Q: What is the target?

A: It is a nuclear transport factor 2 family protein from an unclassified Streptomyces. The site spans strands, helices and loops, mixing charged side chains with hydrophobic patches.

Q: The target sequence is: MTPTSEPAREAEPLHIAKKYVSCYNDQNYDELTAILHPRSFRFSHHNRGVYAESAAEFVELLRRMGAEVFPDRRFTAIRSAHVFDDVVLLDTRWSGRPIVTVPGRFEAGTELVMYIKSLIVVDDGVISEIRDHN

The starting antibody Fv is: VH: QVQLVQSGAEVKKPGASVKVSCKASGYLFLLLQMHWVRQAPGQGLEWMGRILVITGFTKYAPRLQDRVTMTRDTSTSTVYMELSSLRSEDTAVYYCASYVYNKFYWGQGTTVTVSS VL: DVVMTQSPLSLPVTLGQPASISCKSSQSLLDSDGKSYLNWFQQRPGQSPRRLIYQASKRDPGVPDRFSGSGSGTDFTLKISRVEAEDVGVYYCLQIVHSPLLFGQGTRLEIK

A model of the two together, with the target as the first chain:
């Protein structure tokens, strides 16, 4: 039996990615900020063209989208997770009930469900990049 | 669906500033990411920067970042691009453009002429 | 930074003949979903750009089927099977995978 002194396990990419999901769901933006790289974080979404070039931009995007469009949004399931070195590929179910209508996309009060694939890069125990597809 | 209508042509002297507007309709303004792209006579398209309407956060092309400012006014559904310290090489057609759910929408263009 | 390189820059074509335009990206535009997020735009003189092709090979609604796109990763091609007079203009490739948005230099198509 080797002594368990694996501090890197708490910094393991999968643990950090799951913490991102839980912080997102709880709208715990202080904890979310703590797991994002303070200097080099990026967020992109290939189908919507929305990008954040810092942790602060991303957190503010999430605050504003939650306050103004999807107040109850959450990842309702992690359907699969694959880890390759410092990279996590999550396949998730996401849902939210919008408070505004965008014709042709979603209607206020009607639940929207999406299946989102996220590539999450972990660097020194924090997330340096998230790339979403749906 | 989305319509982007820009302000009219401008003639400016070197050293002045120009502020071009882009009014959006046909989509929820808050959800737009607005890009600005310019085209000098006989030249290709040059990306100048973008503003994410919901946050107001911007990113600018490095060549222009000291001279360009992008803002938005949610009450009028309008985005602005201001370019300062104008030079003759800033003579171009300036476009706003937005990528919305797999479609590109472009404004009609605003001609800015910088001459002494 | 991602560099988008088009060739040729000038393309005189006889009416009714095919045309082919190349676009190369310095970094892969291939995503984990196996798709390449490369767009092709047409700009007629004095007009705003109009998108023809997205995801390397899909035509926008209303784009004639004589326009086709191909390629993956870093190498992409736009083809026009029979050039018509209305096809005169400048053609741009555009990548949206990396920030910032970057265009190729453009290919000016002219009728001989």
């Amino acid at each position: 039996m080797t002594p368990t002194s694996e501090p890197a396990r708490e910094a393991e990419p999968l643990h950090i990615a799951k913490k991102y999901v839980s912080c997102y769901n709880d709208q715990n933006y202080d904890e979310l900020t703590a797991i994002l790289h303070p200097r080099s974080f990026r967020f992109s979404h290939h189908n919507r063209g929305v990008y954040a070039e810092s942790a602060a931009e991303f957190v503010e995007l999430l605050r504003r989208m939650g306050a103004e469009v999807f107040p109850d949004r959450r990842f309702t399931a992690i359907r699969s997770a694959h880890v390759f070195d410092d990279v996590v590929l999550l396949d998730t179910r996401w849902s939210g009930r919008p408070i505004v209508t965008v014709p042709g996309r979603f209607e206020a009060g009607t639940e929207l469900v999406m299946y989102i694939k996220s590539l999450i890069v972990v660097d020194d125990g924090v997330i340096s990049e998230i790339r979403d597809h749906n | 669906q989305v319509q982007l209508v820009q302000s009219g042509a401008e003639v400016k002297k070197p050293g002045a500033s120009v502020k071009v507007s882009c009014k959006a309709s046909g989509y929820l303004f808050l959800l737009l990411q607005m890009h600005w792209v310019r085209q000098a006579p006989g030249q290709g398209l040059e990306w100048m920067g973008r503003i994410l309407v919901i946050t107001g956060f911007t990113k600018y092309a490095p060549r222009l970042q000291d001279r360009v400012t992008m803002t938005r006014d949610t009450s009028t559904s309008t985005v602005y691009m201001e370019l300062s310290s104008l030079r003759s090489e800033d003579t171009a057609v300036y476009y706003c453009a937005s990528y919305v759910y797999n479609k590109f929408y472009w404004g009609q263009g605003t001609t800015v002429t910088v001459s002494s | 930074d991602v560099v988008m390189t088009q060739s040729p820059l000038s393309l005189p074509v006889t009416l009714g003949q095919p045309a082919s335009i190349s676009c190369k990206s310095s970094q892969s535009l291939l995503d984990s979903d196996g798709k390449s997020y490369l767009n092709w735009f047409q700009q007629r003189p004095g007009q705003s750009p109009r998108r023809l092709i997205y995801q390397a090979s899909k035509r926008d609604p209303g784009v004639p089927d004589r326009f086709s796109g191909s390629g993956s990763g870093t190498d992409f091609t736009l083809k026009i099977s029979r050039v018509e007079a209305e096809d005169v203009g400048v053609y741009y490739c555009l990548q949206i995978v990396h920030s910032p948005l970057l265009f190729g230099q453009g290919t000016r198509l002219e009728i001989k």

How should I read the positions and results?

A: H: and L: mark the binder's heavy and light chains, and target residues have no prefix. Numbering runs sequentially along each chain rather than by an antibody scheme. All structures and binding changes here are computed, not measured. The baseline is the best design so far, and each variant is made from it.

Q: Is H:Y101F predicted to leave the target bound more firmly than the starting design does?

A: Yes, more firmly, and it becomes the baseline. This CDR-H3 ring lies against Arg48 and Arg105 both before and after losing its hydroxyl. The hydroxyl appears dispensable here, but the unchanged contacts do not explain the gain.

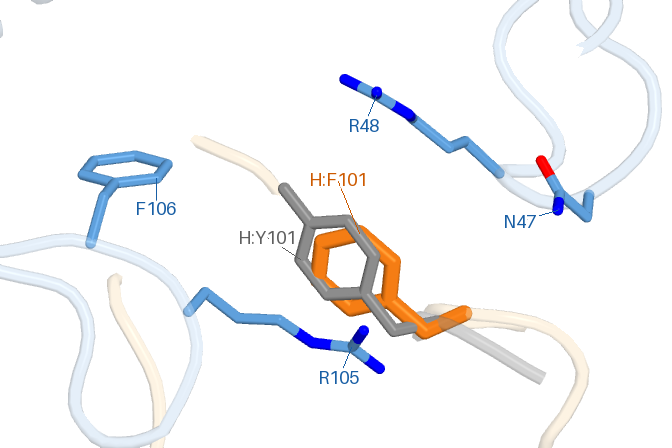
H:Y101F is shown with the old side chain gray, the new one orange, and target residues Asn47, Arg48, Arg105 and Phe106 blue. These views use one predicted model apiece and draw its polar contacts as dashes; the text follows the consensus of the predictions, so the two can differ.

Q: Would you label H:T55F with H:F101S a gain, a loss or neutral for predicted binding?

A: A large loss, so neither is kept. In the baseline, H:Thr55 in CDR-H2 rests on the helix at Glu60 and Leu61, while H:Phe101 covers Arg48 and Arg105. The variant has no reliable placement on the target. Phenylalanine may crowd the helix, and serine gives up the ring against the arginines, but their effects cannot be separated.

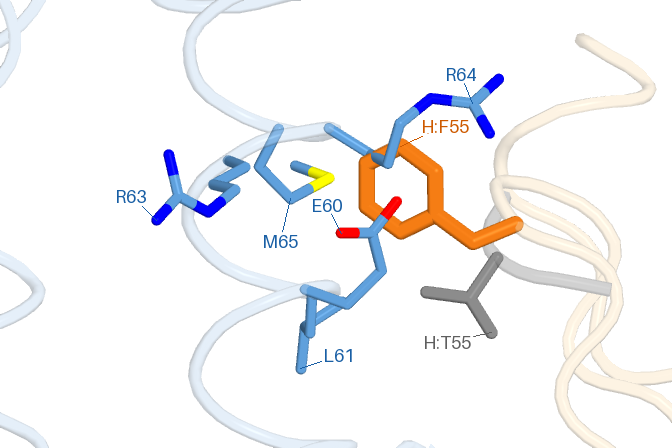
H:T55F is overlaid on the earlier design's pose, near target residues Glu60, Leu61 and Arg64.

Q: How does H:T55M with L:D31H stack up against the baseline?

A: Far behind it in predicted binding, and both are dropped. Methionine lengthens the side chain facing Glu60 and Leu61, while histidine removes the charge that lets L:Asp31, in CDR-L1, form a salt bridge with Arg131. Either could hurt, and the modelled complex is too uncertain to show new contacts.

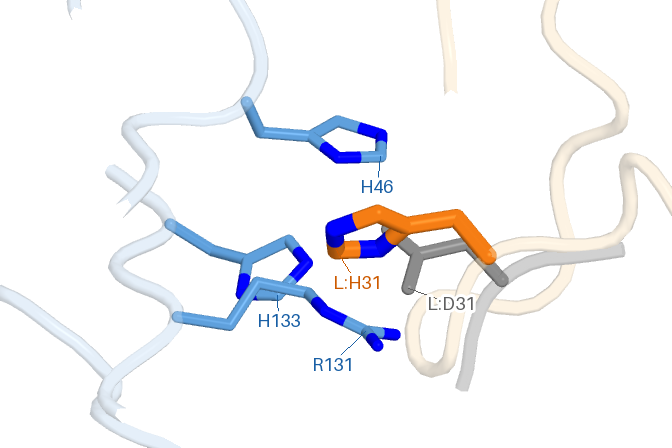
L:D31H is overlaid on the earlier design's pose, near target residues His46, Arg131 and His133.

Q: If L:H98N is the only difference from the baseline, does predicted binding stay the same?

A: No, it increases greatly, and the mutation is carried forward. The histidine in CDR-L3 has no consistent target contact, and asparagine only grazes Arg42 and Tyr51. Elsewhere, H:Phe57 picks up Ala56, the H:Phe101 backbone hydrogen-bonds to Arg105, and L:Asp33 meets His133, although L:Tyr37 loses its hydrogen bond to His46. The benefit may be indirect, with a smaller side chain letting the loops settle differently.

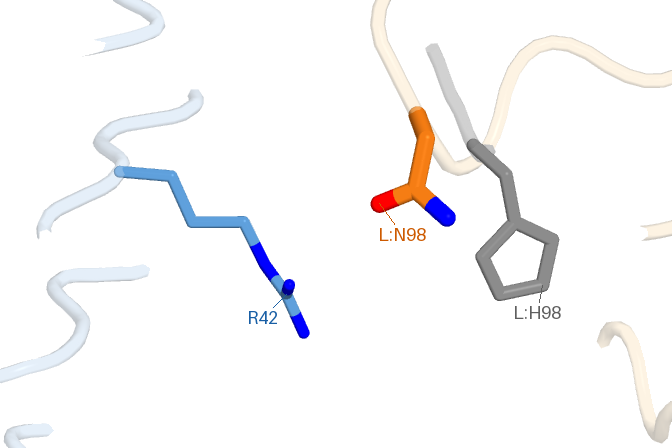
L:H98N is shown beside target residue Arg42.

Q: True or false: with H:T55H, the binder is no longer expected to bind as well as the baseline.

A: True, it is expected to bind far less well, so threonine stays. With an imidazole replacing the small side chain against Glu60 and Leu61, no dependable pose emerges. This mutation stands alone and echoes the variants containing phenylalanine and methionine here, suggesting little room beside the helix.

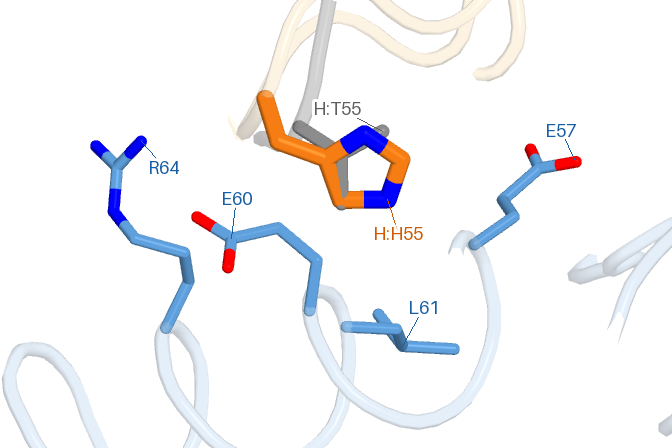
H:T55H is overlaid on the earlier design's pose, near target residues Glu57, Glu60, Leu61 and Arg64.

Q: Does the variant with H:L52N and L:D31Y bind more tightly than the baseline in the predictions?

A: Yes, it is predicted to bind more tightly, and both are kept. In CDR-H2, H:Asn52 only brushes Tyr51, Glu57 and Leu61, as leucine does. L:Asp31 has a hydrogen bond to His46 and a salt bridge with Arg131. Tyrosine instead lies across Ser44, His46 and Arg131, hydrogen-bonding to the Ser44 side chain and the backbones of Ser44 and Asp132.

Meanwhile, the H:Phe101 backbone switches its hydrogen bond from Arg105 to the Arg48 backbone. L:Ile96 gains contact with His46 but loses its backbone bond to Tyr51, and H:Asn102 loses its backbone bond to Asn47. Tyrosine's reach across the strands is a plausible benefit, though neither mutation is tested alone.

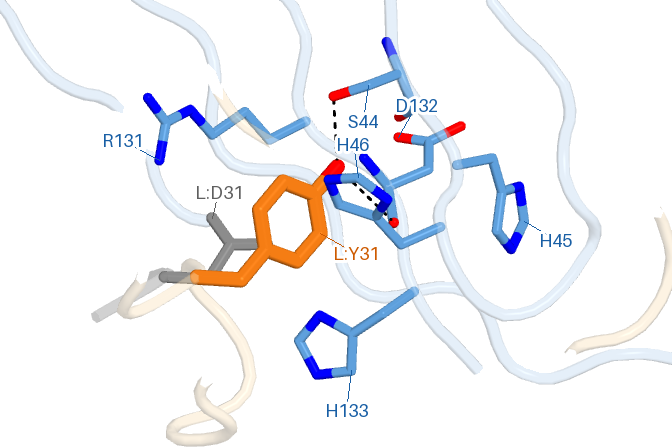
L:D31Y is shown with target residues Ser44, His46, Arg131 and Asp132.

Q: Do H:V100D, H:F101Y, H:N102T and L:I96L together leave the target more firmly bound?

A: No, the predicted hold is much weaker, and the baseline stands. In CDR-H3, H:Val100 skims Arg48, and aspartate only skims Asn47, Arg48 and Arg105, forming no salt bridge. H:Tyr101 packs against Asn47 and Arg48, leaving Arg105, and its backbone bond moves from Arg48 to Asn47. H:Thr102 loses asparagine's contact with Asn47. L:Leu96 makes backbone hydrogen bonds to His46 and Tyr51, where isoleucine packs. A shifted CDR-H3 may be the cost, but no single mutation can be blamed.

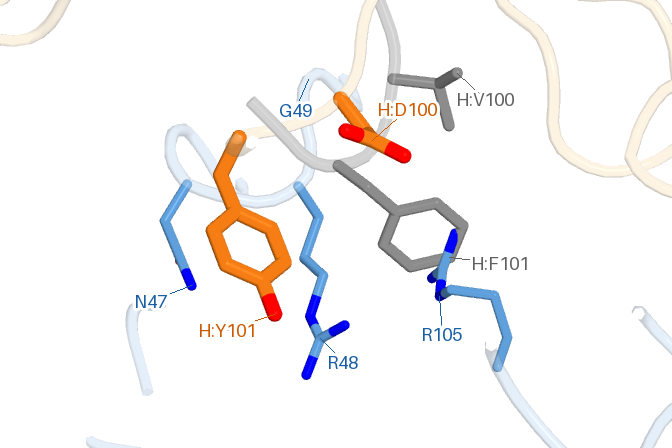
H:F101Y and H:V100D are shown with target residues Asn47, Arg48, Gly49 and Arg105.

Q: Is the combination of H:I54L, H:T55V, H:F101Y and L:P100R a gain, a loss or neutral?

A: A predicted gain, and all four enter the baseline. H:Leu54 keeps isoleucine's packing against Arg64 and Met65 and its backbone hydrogen bond to Arg64, and adds Leu61. H:Val55, about the size of threonine but nonpolar, adds Arg64 to Glu60 and Leu61. H:Tyr101 keeps phenylalanine's contacts, and L:Arg100 in CDR-L3 just reaches Glu53, whereas proline has no stable contact.

New hydrogen bonds also join H:Gln33 to the Tyr51 backbone, H:Asn52 to Glu57, and L:Asn98 to Arg42. A closer fit of CDR-H2 to the helix is a reasonable inference, although the credit belongs to the set.

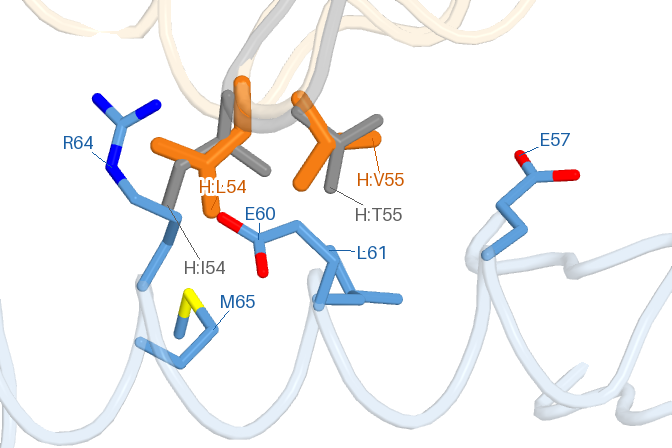
H:I54L and H:T55V are shown with target residues Glu60, Leu61, Arg64 and Met65.

Q: How does H:F57L compare with the baseline on binding?

A: It is predicted to fall far behind and is not kept. The CDR-H2 phenylalanine lies over Ala56, Glu57 and Glu60, and with leucine the binder cannot be placed with confidence. Hydrophobicity alone seems insufficient. A broad, flat ring probably covers the alanine and the glutamates' carbon chains better than a branched side chain can.

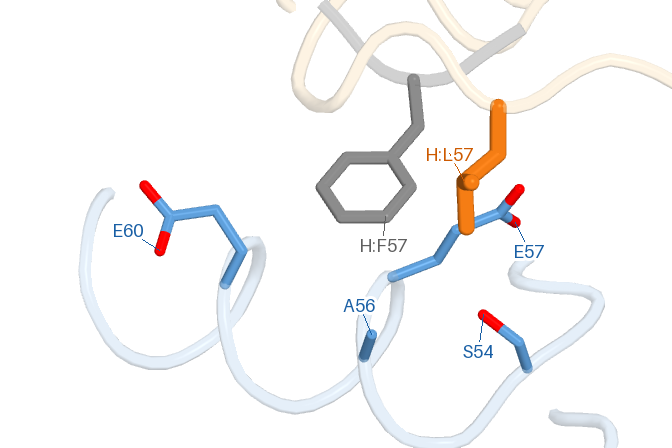
H:F57L is shown with target residues Ser54, Ala56, Glu57 and Glu60.

Q: If H:R50H and L:S99V are the only differences, does predicted binding remain the same?

A: No, it decreases, so both are set aside. H:Arg50 in CDR-H2 forms a salt bridge with Glu57, while the shorter, mostly neutral histidine makes no lasting contact. L:Val99 in CDR-L3 still touches Tyr51 and Glu53 but lacks serine's hydrogen bond to Glu53. Nearby, L:Asn98 trades its bond to Arg42 for bonds to the Phe43 and Ala52 backbones. Losing polar partners for the glutamates likely matters, though each mutation's share is unknown.

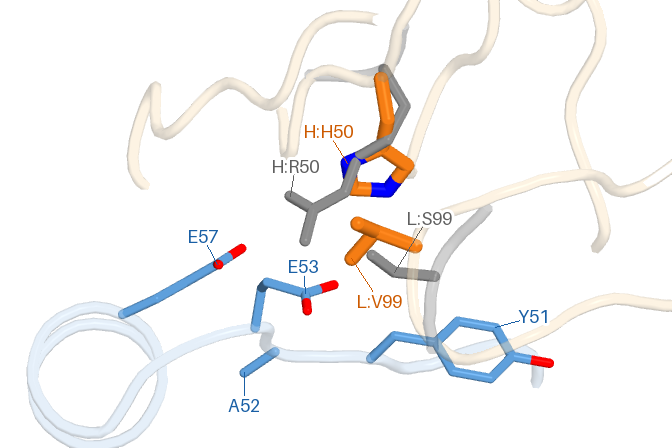
L:S99V and H:R50H are shown with target residues Tyr51, Glu53 and Glu57.

Q: True or false: with H:L31I and H:Y101P, predicted binding falls short of the baseline.

A: True, by a wide margin, and neither is retained. H:Leu31 in CDR-H1 sits against Met65, whereas isoleucine makes only glancing contact with Met65, Val102 and Arg105. H:Pro101 still meets Arg48 and Arg105, but the backbone hydrogen bond with Arg48 disappears. Proline lacks an amide hydrogen and restricts the backbone, which could explain that change, and looser packing at Met65 may also contribute to the loss.

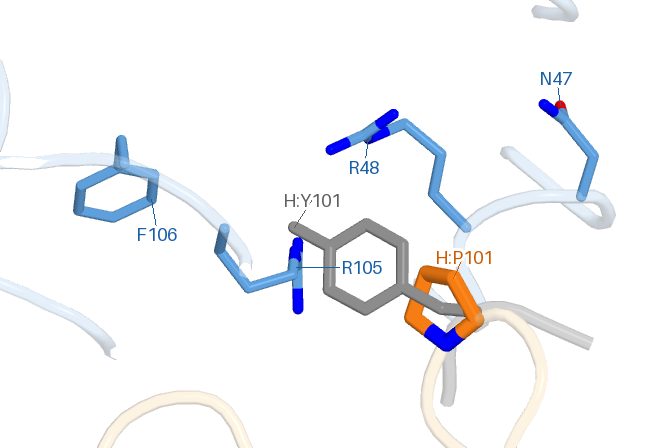
H:Y101P is shown with target residues Asn47, Arg48, Arg105 and Phe106.

Q: Does the variant with H:L30K, H:N102H, L:Y37S and L:I96V bind more tightly?

A: No, it is predicted to bind about as tightly, and the baseline is unchanged. H:Lys30 in CDR-H1 forms a salt bridge with Glu68, where leucine has no persistent contact. H:His102 touches Asn47 as asparagine does, and L:Val96 keeps Tyr51 while adding His46. However, shrinking L:Tyr37 in CDR-L1 to serine leaves only faint contact with His46, and L:Tyr31 loses its hold on Ser44. The gains and losses may cancel.

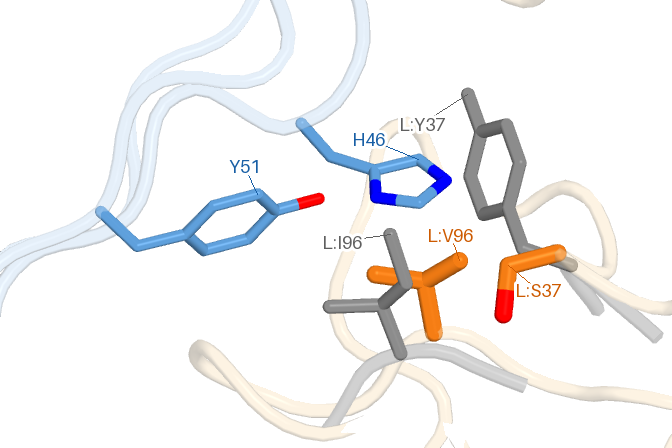
L:I96V and L:Y37S are shown with target residues His46 and Tyr51.

Q: Would H:L28I, H:Q33M, H:R50K and H:Y101G give a firmer hold on the target?

A: No, a far weaker one is predicted, and none is adopted. In the baseline, the CDR-H1 residues H:Leu28 and H:Gln33 meet Val102 and Tyr51 respectively, H:Arg50 pairs with Glu57, and H:Tyr101 covers Arg48 and Arg105. Methionine cannot reproduce glutamine's hydrogen bonding, lysine alters the reach of the charge, and glycine removes the ring. Without a trustworthy pose, these remain only possible causes.

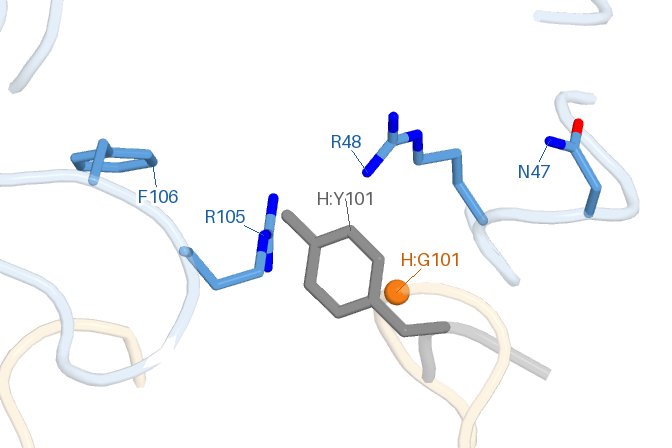
H:Y101G is overlaid on the earlier design's pose, near target residues Asn47, Arg48, Arg105 and Phe106.

Q: Gain, loss or neutral for H:L31I with H:Y101R?

A: A large predicted loss, so the baseline holds. H:Ile31 leaves Met65 and scarcely reaches Val102. H:Arg101 keeps the backbone bond with Arg48 and contact with Arg105, but brings positive charge close to both. Hydrogen bonds from H:Asn52 to Glu57 and from L:Tyr31 to Ser44 also vanish. Repulsion is a likely factor, yet H:L31I is shared with the proline variant and could contribute to both losses.

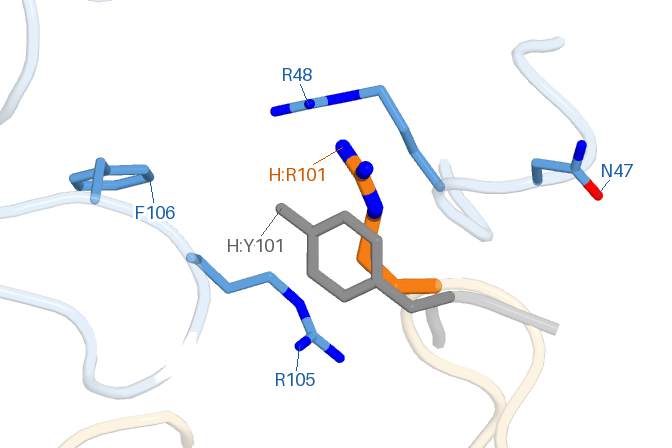
H:Y101R is shown with target residues Asn47, Arg48, Arg105 and Phe106.

Q: Where does the variant with H:L54R, L:L30G, L:Y31H and L:S32M stand against the baseline?

A: Roughly level in predicted binding, and it is not carried forward. H:Arg54 preserves leucine's helix contacts and adds a salt bridge with Glu68. In CDR-L1, L:Gly30 grazes Arg131 as leucine does, and L:His31 keeps only the His46 contact, giving up tyrosine's hydrogen bonds. L:Ser32 touches Leu119 and Arg131, whereas methionine spreads over Lys117, Ser118, Leu119, Asp132 and His133. The new contacts may compensate for those lost.

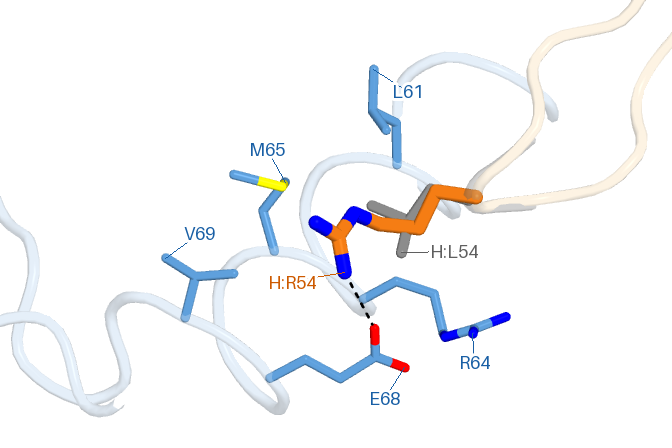
H:L54R is shown with target residues Leu61, Arg64, Met65 and Glu68.

Q: Which design comes out best overall?

A: It is the one carrying H:L52N, H:I54L, H:T55V, L:D31Y, L:H98N and L:P100R, with H:Tyr101 restored. Its predicted binding is far better than the starting design's, and its interface is modelled with confidence.

Its sequence is: VH: QVQLVQSGAEVKKPGASVKVSCKASGYLFLLLQMHWVRQAPGQGLEWMGRINVLVGFTKYAPRLQDRVTMTRDTSTSTVYMELSSLRSEDTAVYYCASYVYNKFYWGQGTTVTVSS VL: DVVMTQSPLSLPVTLGQPASISCKSSQSLLYSDGKSYLNWFQQRPGQSPRRLIYQASKRDPGVPDRFSGSGSGTDFTLKISRVEAEDVGVYYCLQIVNSRLLFGQGTRLEIK

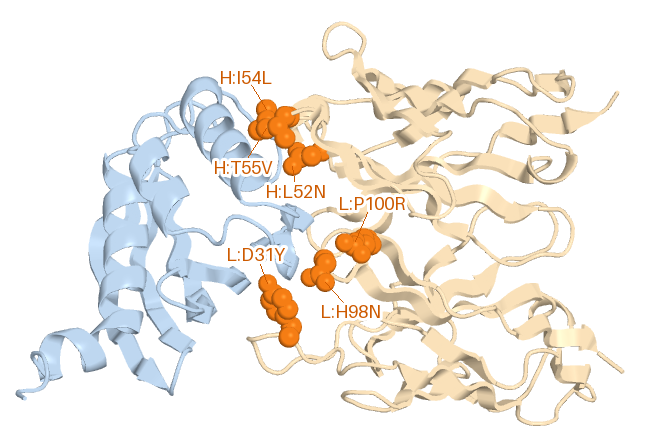
The whole final complex is shown with the target pale blue, the binder pale orange, and side chains that differ from the start as orange spheres.

Q: What does this target want from a binder?

A: Along the helix from Ala56 to Met65, the predictions favor an aromatic H:Phe57, a compact residue such as H:Val55, and a side chain with a good stretch of carbon, such as H:Leu54, with H:Leu31 against Met65. Beside Arg48 and Arg105, they favor phenylalanine or tyrosine at H:101, with a backbone able to hydrogen-bond.

The favored design also supplies polar partners: H:Arg50 and H:Asn52 for Glu57, and L:Ser99 for Glu53. The small, polar L:Asn98 gives the clearest predicted gain from a single mutation. L:Tyr31 suits the strands around Ser44 and His46, although histidine is tolerated alongside other changes.

The predictions argue most directly against bulk at H:55 and losing the ring at H:57. With less certainty, because the mutations come in combinations, they disfavor a tiny residue, proline or positive charge at H:101, isoleucine at H:31, and stripping Glu53 and Glu57 of their polar partners.